Engineer: The target is a rhodanese-like domain-containing protein from Gammaproteobacteria, and the binder is an antibody Fv with a heavy chain (HC) and a light chain (LC).

Target sequence: MSVNWISPAQFSELNLSLKNDILCLDIRSEQEHQLSHIPGSCLVTPHNIAHVRAESLLVYCQSGIRTERLSQTLENLQNKQIYLLEGGLDAWKAKGMKTQG

Starting design: VH: EVQLQESGPSLVKPSQTLSLTCSVTGDSVTNRMNSWIRKFPGNKLEYMGYISKRGKVGYHPSLKSRISITRDTSKNQHYLQLSSVTTEDTATYYCANGGLEYWGEGTLVTVSA VL: DIVLTQSPATLSVTPGDSVSLSCRASQSVDLNLHWYQQKSHESPRLLIKYASMLDSGIPSRFSGSGSGTDFTLSINSVETEDFGMYFCQQDLSDNPTFGGGTKLEIK

A model of the two together, with the target as the first chain:
Amino acid sequence: MSVNWISPAQFSELNLSLKNDILCLDIRSEQEHQLSHIPGSCLVTPHNIAHVRAESLLVYCQSGIRTERLSQTLENLQNKQIYLLEGGLDAWKAKGMKTQG
Amino acid sequence: EVQLQESGPSLVKPSQTLSLTCSVTGDSVTNRMNSWIRKFPGNKLEYMGYISKRGKVGYHPSLKSRISITRDTSKNQHYLQLSSVTTEDTATYYCANGGLEYWGEGTLVTVSA
Amino acid sequence: DIVLTQSPATLSVTPGDSVSLSCRASQSVDLNLHWYQQKSHESPRLLIKYASMLDSGIPSRFSGSGSGTDFTLSINSVETEDFGMYFCQQDLSDNPTFGGGTKLEIK
């Protein structure tokens, strides 16, 4: 089990094949997701993350605080590589990366 | 098994700084996010703020000008300081993990002249 | 902030009764609603996470339901050890908030 923080810059530098295997999970509200989100990300409730089929995940919230609150729970998940987005969607936008919504 | 225990003065005078310690056993303060919560007379609970496992802090907006959360990794403790207290700050203070899954026993602090 | 309103404020029952406690949020929290029990002179104890999932070691007479803005904690056949305060708590927002509580007391 591996849970690691990753910055938007580090994420953008990943090999394209690896990035394509990472499912982005938004743990914010539906309203926040509709306003702006990482393209292709799925809105999830934190307790459902264990049931997501993808083996590599990027979990994010707005600023990173909600994901850090959850990080100890995520360390208990089996057979998943979990990245937590450093600075959340705010940092993603500040780096100039694409959003949808 | 992780255990949390609050300690500090039970009586603080108005305008002083309230200082509390949370002692952690069974894990390192650097392995988890730690939180402070208080319960007022009348059973109102307020989340006060946190210190992340990487040392980043965040505070309830109404407290931001008066609150400080810090830690000492060599003592395995984290601390709450609340400055310029008034009688409205009388409460039972708890430390807890970031997910609020386990809490300390709480310590009653009375602010009175 | 997301305001959580609990009702009733006090619920007087006899052991063996079944009860339901209400929590209403000022805006949707999806499933990010948790329930705590607090007995006199004790710290809060997590009972239910994510609206309906019993925490480890919690008796099956406790159950939770709801989503969005309306949530219910149910206790099937109240036991004497169940009397005390019950709080709901949301953590969908960066600033978690708590309800004002329901006191469950013996009739």

Analyst: Every structure and every verdict here is computed, with outcomes read from a model's estimate of the interface and nothing measured at the bench.

Engineer: Numbering residues straight along each chain, start with HC Met33→Glu, in CDR-H1. What happens when a flexible, greasy side chain becomes an acidic one?

Analyst: This mutant is predicted to be deleterious, so the starting design stays the reference. Met33 lies against the target's Glu68 and Arg69. With Glu33, the model no longer places this residue reliably. A likely reason is that the new negative charge sits poorly beside the target's Glu68, even with Arg69 close by.

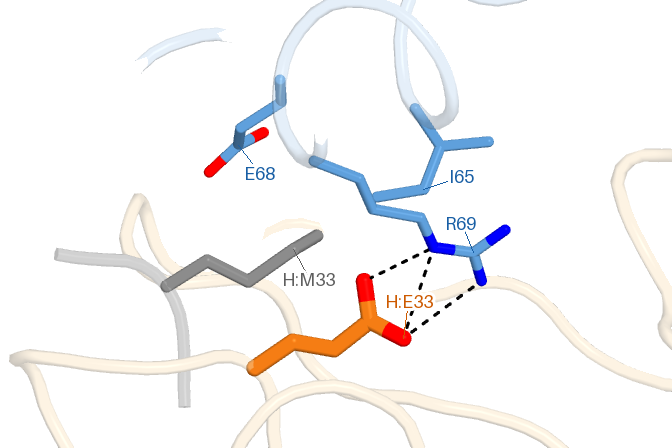
Close-up of HC Met33→Glu, with the old side chain in gray, the new one in orange and the target's Ile65, Glu68 and Arg69 in blue. These views use one predicted model apiece and draw its polar contacts as dashes; the description keeps to bonds found in a majority of the models.

Engineer: Next is a pair: HC Tyr102→Lys in CDR-H3 + LC Asp94→Arg in CDR-L3. Both new side chains are positive. How does the mutant fare?

Analyst: It is predicted to be strongly deleterious, and the reference is unchanged. LC Asp94 forms a salt bridge with the target's Arg66, and its backbone hydrogen-bonds to the target's Arg69. HC Tyr102 has only a marginal contact with the target's Gln72. Neither new residue is placed with confidence. Putting LC Arg94 near two target arginines probably replaces attraction with repulsion, but the swaps come together, so the share of each is unknown.

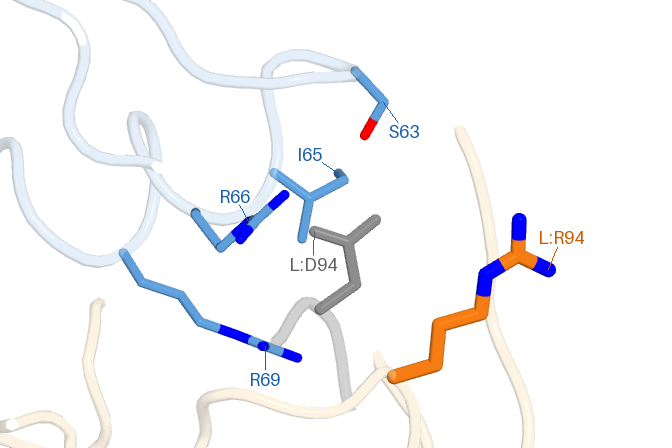
Close-up of LC Asp94→Arg, with the target's Ser63, Ile65, Arg66 and Arg69.

Engineer: Now a single swap in CDR-H2: HC Lys53→Ser, from a long, charged side chain to a short, polar one.

Analyst: That is predicted to be strongly beneficial, and Ser53 is carried forward in the new reference. Lys53 forms a salt bridge with the target's Glu75, and its backbone hydrogen-bonds to the target's Glu68. Ser53 keeps the backbone bond and adds side-chain hydrogen bonds to the target's Trp5 and Glu68. The whole pose shifts as well: HC Arg32 now pairs with Glu75, while HC Met33 reaches the target's Ile65 and gains a backbone hydrogen bond to Glu68. Some light-chain contacts with the target's Ser29, His47 and Arg66 are lost. My inference is that the small side chain allows a closer fit, while Arg32 takes over the charge pairing that Lys53 gives up.

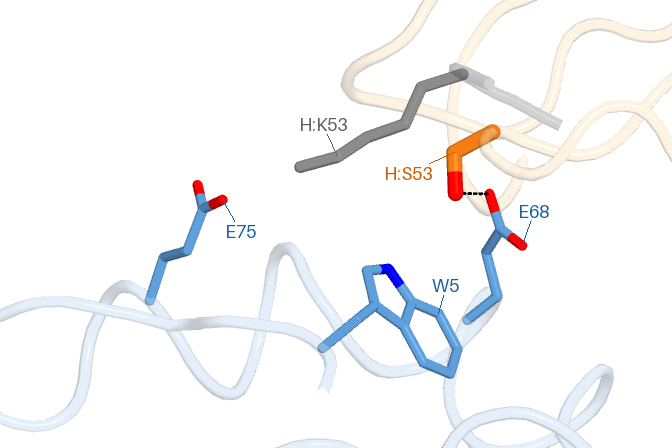
Close-up of HC Lys53→Ser, with the target's Trp5, Glu68 and Glu75.

Engineer: On that reference, take HC Tyr102→Glu + LC Tyr50→Ile. The second is in CDR-L2, where an aromatic residue becomes a branched aliphatic one.

Analyst: The pair is predicted to be strongly deleterious and is not kept. The contacts don't explain so large a drop. LC Tyr50 rests on the target's Pro46 and Leu70, with a backbone hydrogen bond to His47; Ile50 keeps all of that and touches the His47 side as well. HC Glu102 has the same slight contact with Gln72 that Tyr102 has. LC Met53 does lose its contact with Pro46. Nothing here separates the two swaps.

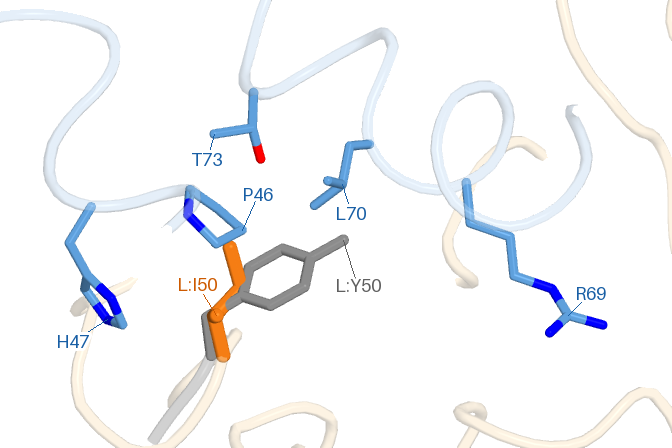
Close-up of LC Tyr50→Ile, with the target's Pro46, His47, Arg69, Leu70 and Thr73.

Engineer: Then HC Tyr50→Val in CDR-H2 + LC Met53→Thr in CDR-L2. Both side chains get smaller.

Analyst: This one is predicted to be deleterious, and the reference holds. HC Val50 still touches the target's Ile65, as Tyr50 does. LC Met53 covers the target's Pro46 and His47, whereas Thr53 makes no lasting contact. The pose also moves: HC Arg32 loses both Gln72 and its salt bridge with Glu75, and a new salt bridge between LC Asp94 and Arg66 does not make up for it in the prediction. The smaller side chains may simply fill the interface less well, though the blame can't be divided between them.

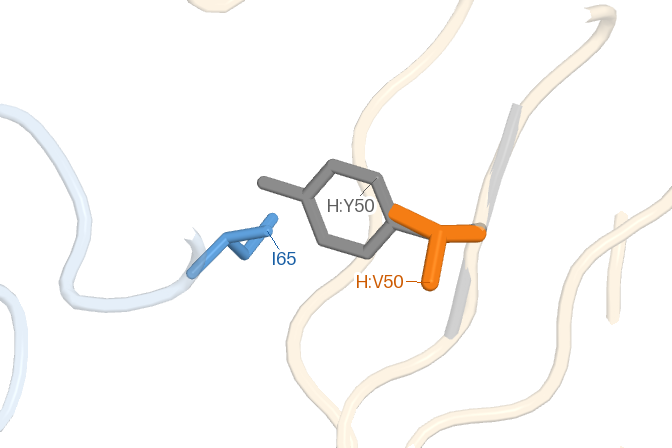
Close-up of HC Tyr50→Val, with the old binder laid onto the new pose and the target's Ile65 shown.

Engineer: What about HC Tyr50→Ile + HC Ser52→Val, two β-branched residues close together in CDR-H2?

Analyst: Strongly deleterious, by the prediction, so neither is carried forward. Ile50 leaves the target's Ile65 and lies against Arg69 instead. Val52 gains a fuller contact with Glu68, which Ser52 only grazes. The pose shifts again, and HC Arg32 loses Gln72 and its salt bridge with Glu75. That lost charge pairing is a plausible part of the cost, but the two swaps can't be told apart.

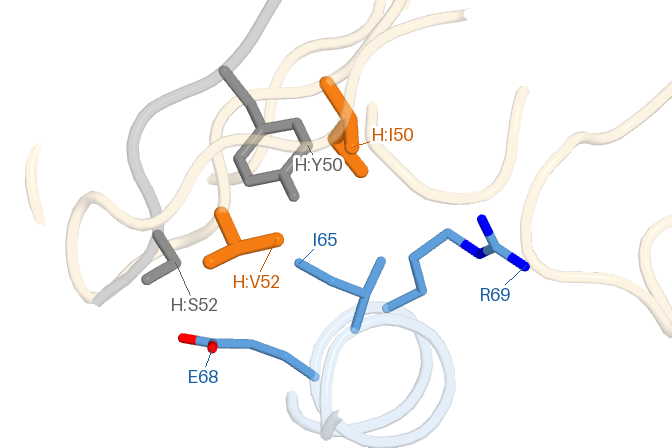
Close-up of HC Tyr50→Ile + HC Ser52→Val, with the target's Ile65, Glu68 and Arg69.

Engineer: Try HC Asn31→Arg in CDR-H1 + HC Ser52→Leu in CDR-H2: one added positive charge, one added greasy side chain.

Analyst: The mutant is predicted to be beneficial, and both swaps enter the reference. Asn31 has no lasting contact with the target. Arg31 lies against the target's Met1 and forms a salt bridge with Glu75, joining Arg32 there. Leu52 rests on Glu68 more fully than Ser52 does, while HC Met33 gives up its contact with Ile65. The extra positive charge beside an acidic residue is a reasonable explanation, although Leu52 may contribute too.

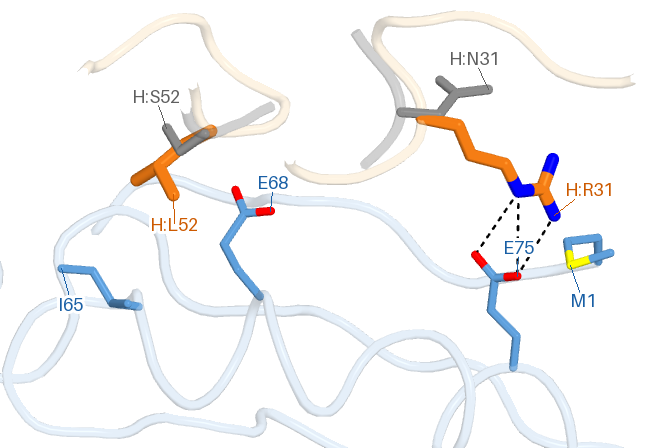
Close-up of HC Ser52→Leu + HC Asn31→Arg, with the target's Met1, Ile65, Glu68 and Glu75.

Engineer: Back to CDR-L2, with larger aromatics: LC Tyr50→Trp + LC Met53→Phe.

Analyst: Here the prediction is deleterious, and the reference stays put. Trp50 keeps Pro46, Leu70 and the backbone hydrogen bond to His47, and it also reaches the target's Thr73. Phe53 keeps His47 but loses Pro46, and LC Lys49 loses its hydrogen bond to Thr73. Bulk may disturb a region that is already well fitted; the contacts alone don't settle which swap matters more.

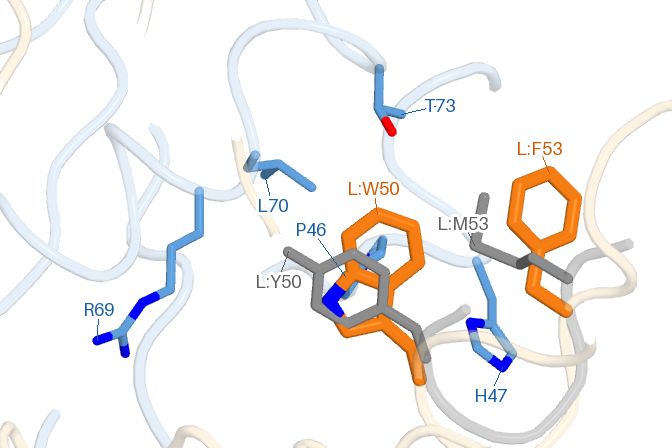
Close-up of LC Tyr50→Trp + LC Met53→Phe, with the target's Pro46, His47, Arg69, Leu70 and Thr73.

Engineer: In CDR-H3, consider HC Gly99→Ala + HC Glu101→Asp. One side chain grows by a methyl group, and the other shortens while keeping its charge.

Analyst: Neutral, as predicted, so the pair is not carried forward. Ala99 makes a proper contact with the target's Arg69, which Gly99 only brushes. Asp101 largely loses the contact with Gln72 that Glu101 has, probably because it is shorter. Elsewhere LC Asp91 gains a salt bridge with Arg69, while HC Ser53 loses its hydrogen bond to Trp5. Gains and losses may roughly cancel.

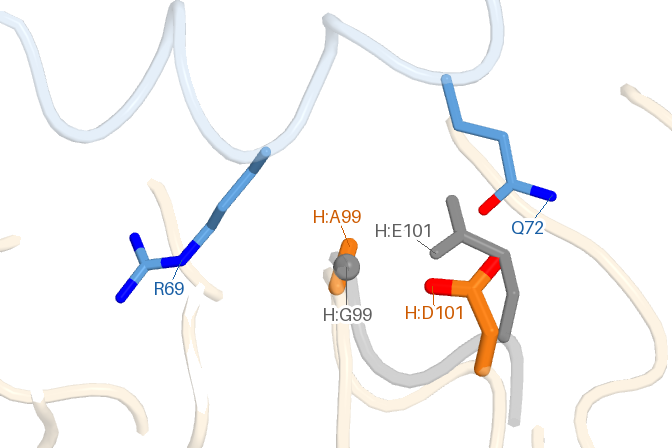
Close-up of HC Glu101→Asp + HC Gly99→Ala, with the target's Arg69 and Gln72.

Engineer: Next, LC Leu31→Met in CDR-L1 + LC Tyr50→Asp in CDR-L2.

Analyst: It is predicted to be deleterious, and the reference does not change. LC Leu31 touches the target's Thr45 and His47, and Met31 keeps only His47. Asp50 retains Pro46 and the backbone hydrogen bond to His47 but loses Leu70. A small charged group is a poor partner for a greasy leucine, which may account for some of the drop, though the swaps are not separated.

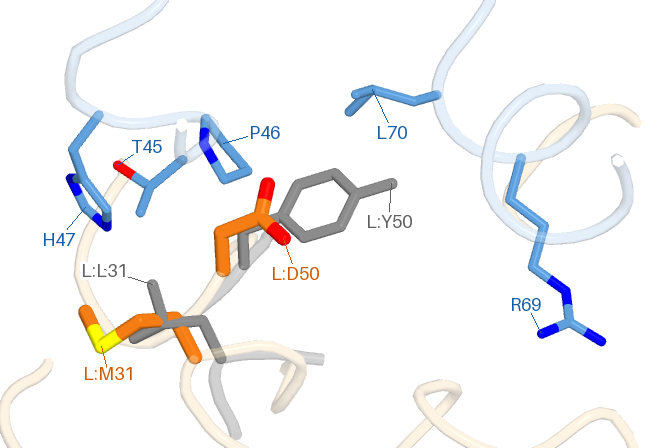
Close-up of LC Tyr50→Asp + LC Leu31→Met, with the target's Thr45, Pro46, His47, Arg69 and Leu70.

Engineer: HC Gly99→Ala returns, this time with LC Asn95→Ile in CDR-L3. What does that combination do?

Analyst: Together they are predicted to be beneficial, and both join the reference. Ala99 again rests against the target's Arg69. LC position 95 has no lasting contact before or after, but its neighbors change: Ser93 and Asp94 gain backbone hydrogen bonds to Arg69, and Asp94 also touches Ile65. Ile95 might act indirectly by favoring that loop arrangement. With Asp101 the alanine is neutral, so it can't be given the credit alone.

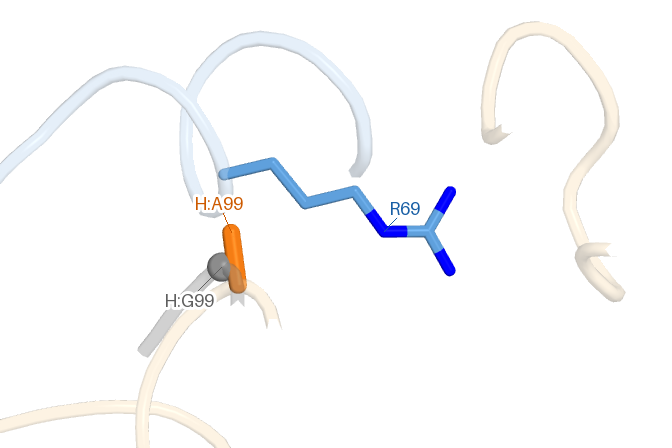
Close-up of HC Gly99→Ala, with the target's Arg69.

Engineer: A single swap in CDR-H2: HC Arg54→Leu, which removes a positive charge.

Analyst: The prediction is neutral, and Arg54 remains. Arg54 lies on the target's Trp5 and forms a salt bridge with Glu86. Leu54 loses the salt bridge but still touches both residues. Greasy contact with Trp5 may offset the lost charge pairing.

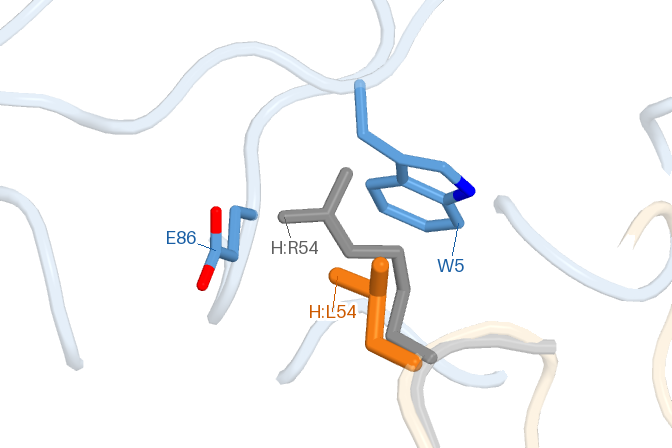
Close-up of HC Arg54→Leu, with the target's Trp5 and Glu86.

Engineer: And LC Asp30→Leu, in CDR-L1?

Analyst: Also predicted to be neutral; Asp30 stays. It only grazes the target's Ser29, and Leu30 makes a fuller contact there. More greasy surface against a small polar residue probably adds little.

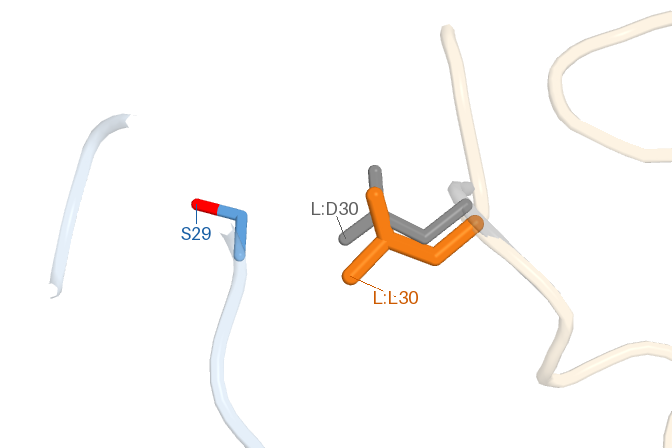
Close-up of LC Asp30→Leu, with the target's Ser29.

Engineer: HC Leu52→Ser puts the starting residue back into CDR-H2. Does the reference depend on that leucine?

Analyst: Apparently not: the swap is predicted to be neutral, and the reference keeps Leu52. The leucine lies against the target's Ile65 and Glu68, while Ser52 only skims them. HC Met33 regains Ile65, which may compensate, although LC Met53 loses Pro46 and LC Asp94 loses Ile65.

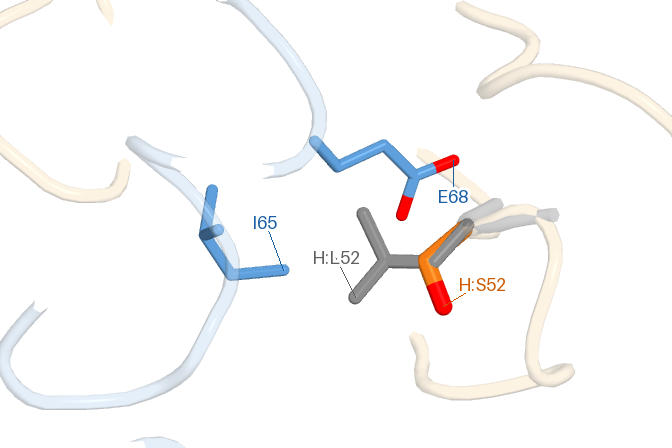
Close-up of HC Leu52→Ser, with the target's Ile65 and Glu68.

Engineer: Combine two trimmed side chains in the same loop: HC Leu52→Ala + HC Arg54→Leu.

Analyst: This mutant comes out predicted neutral, with no change to the reference. Ala52 has only a faint contact with Ile65 and Glu68, and Met33 again fills in at Ile65. Leu54 touches Trp5 and Glu86 without the salt bridge, just as it does alone. Both positions look tolerant in this setting.

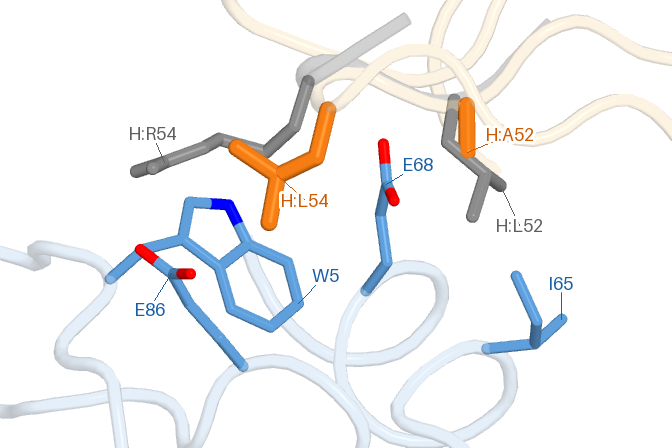
Close-up of HC Arg54→Leu + HC Leu52→Ala, with the target's Trp5, Ile65, Glu68 and Glu86.

Engineer: On the light chain, LC Asp30→Ser + LC Tyr50→Leu.

Analyst: Deleterious, the model predicts, so the reference keeps Asp30 and Tyr50. Leu50 holds Pro46 and the backbone hydrogen bond to His47 but loses Leu70, and LC Met53 loses Pro46. Ser30 has no lasting contact. Since Asp30 makes little contact to begin with, the loss of the tyrosine is the likelier cause, though no mutant isolates it.

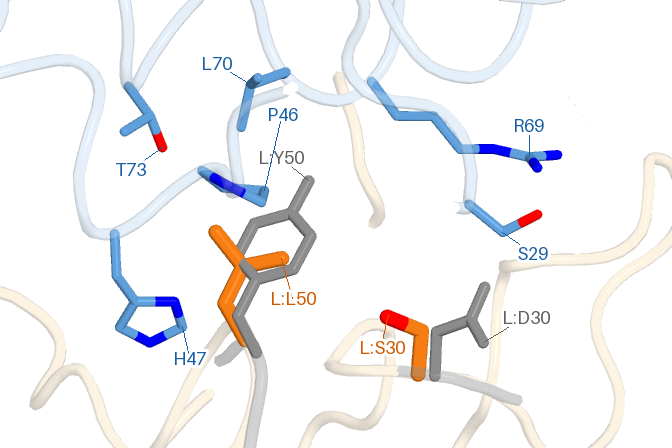
Close-up of LC Tyr50→Leu + LC Asp30→Ser, with the target's Ser29, Pro46, His47, Arg69, Leu70 and Thr73.

Engineer: HC Arg54→Leu + LC Asp30→Glu, then, where the light-chain swap keeps the charge but lengthens the side chain.

Analyst: Predicted neutral, and the reference stands. Leu54 behaves as before. Glu30 comes near the target's Glu32, a like-charge approach that would be expected to hurt, yet the prediction shows no net cost.

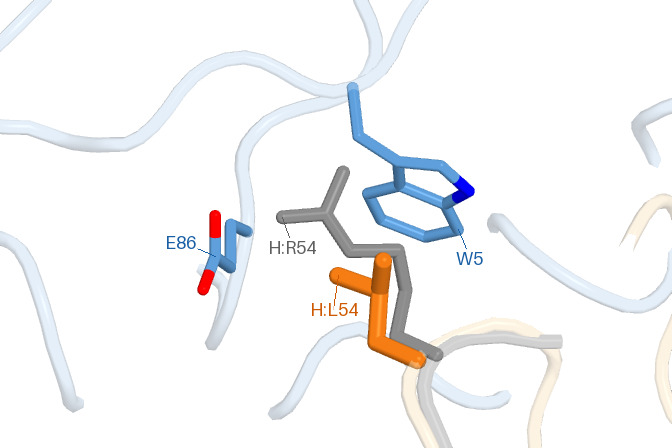
Close-up of HC Arg54→Leu, with the target's Trp5 and Glu86.

Engineer: Which design is best overall, and how does it compare with the start?

Analyst: It is the reference carrying HC Asn31→Arg, HC Ser52→Leu, HC Lys53→Ser, HC Gly99→Ala and LC Asn95→Ile. It is predicted to be far better than the starting design, with a confidently modelled interface.

Final design: VH: EVQLQESGPSLVKPSQTLSLTCSVTGDSVTRRMNSWIRKFPGNKLEYMGYILSRGKVGYHPSLKSRISITRDTSKNQHYLQLSSVTTEDTATYYCANGALEYWGEGTLVTVSA VL: DIVLTQSPATLSVTPGDSVSLSCRASQSVDLNLHWYQQKSHESPRLLIKYASMLDSGIPSRFSGSGSGTDFTLSINSVETEDFGMYFCQQDLSDIPTFGGGTKLEIK

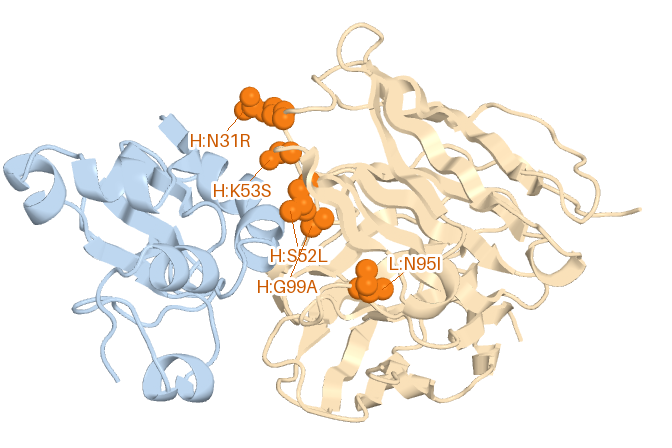
The whole final complex, with the target in pale blue, the binder in pale orange and the side chains that differ from the start as orange spheres.

Engineer: So what does this target want from a binder?

Analyst: The predictions favor matching charge on two sides. The heavy chain meets the target's acidic Glu68, Glu75 and Glu86. Arginines at HC 31 and 32 suit Glu75, although Arg31 is tested only alongside Leu52. HC 53 favors a small polar serine over lysine, the clearest lesson because that swap stands alone. HC Met33 should stay uncharged; glutamate there is predicted to be deleterious by itself.

The light chain meets the target's basic Arg66 and Arg69. Acidic Asp94 suits them, and a positive charge there is best avoided, with the caveat that Arg94 is tested only with a second swap.

Around the target's Pro46, His47 and Leu70, the predictions favor keeping LC Tyr50 and Met53. Ile, Trp, Asp and Leu at LC 50, and Thr and Phe at LC 53, all occur in deleterious pairs, and the contacts don't fully say why. HC Tyr50, against Ile65, deserves the same caution, since Val and Ile fail there in pairs. So does HC Tyr102, where Lys and Glu both do, despite its slight contact.

Other positions are forgiving. HC 52 accepts Leu, Ser or Ala in the later reference, HC 54 accepts Arg or Leu, and LC 30 accepts Asp, Leu or Glu. A small alanine at HC 99 is neutral or beneficial depending on its partner. Effort is better spent on charge pairing and a close fit than on adding bulk.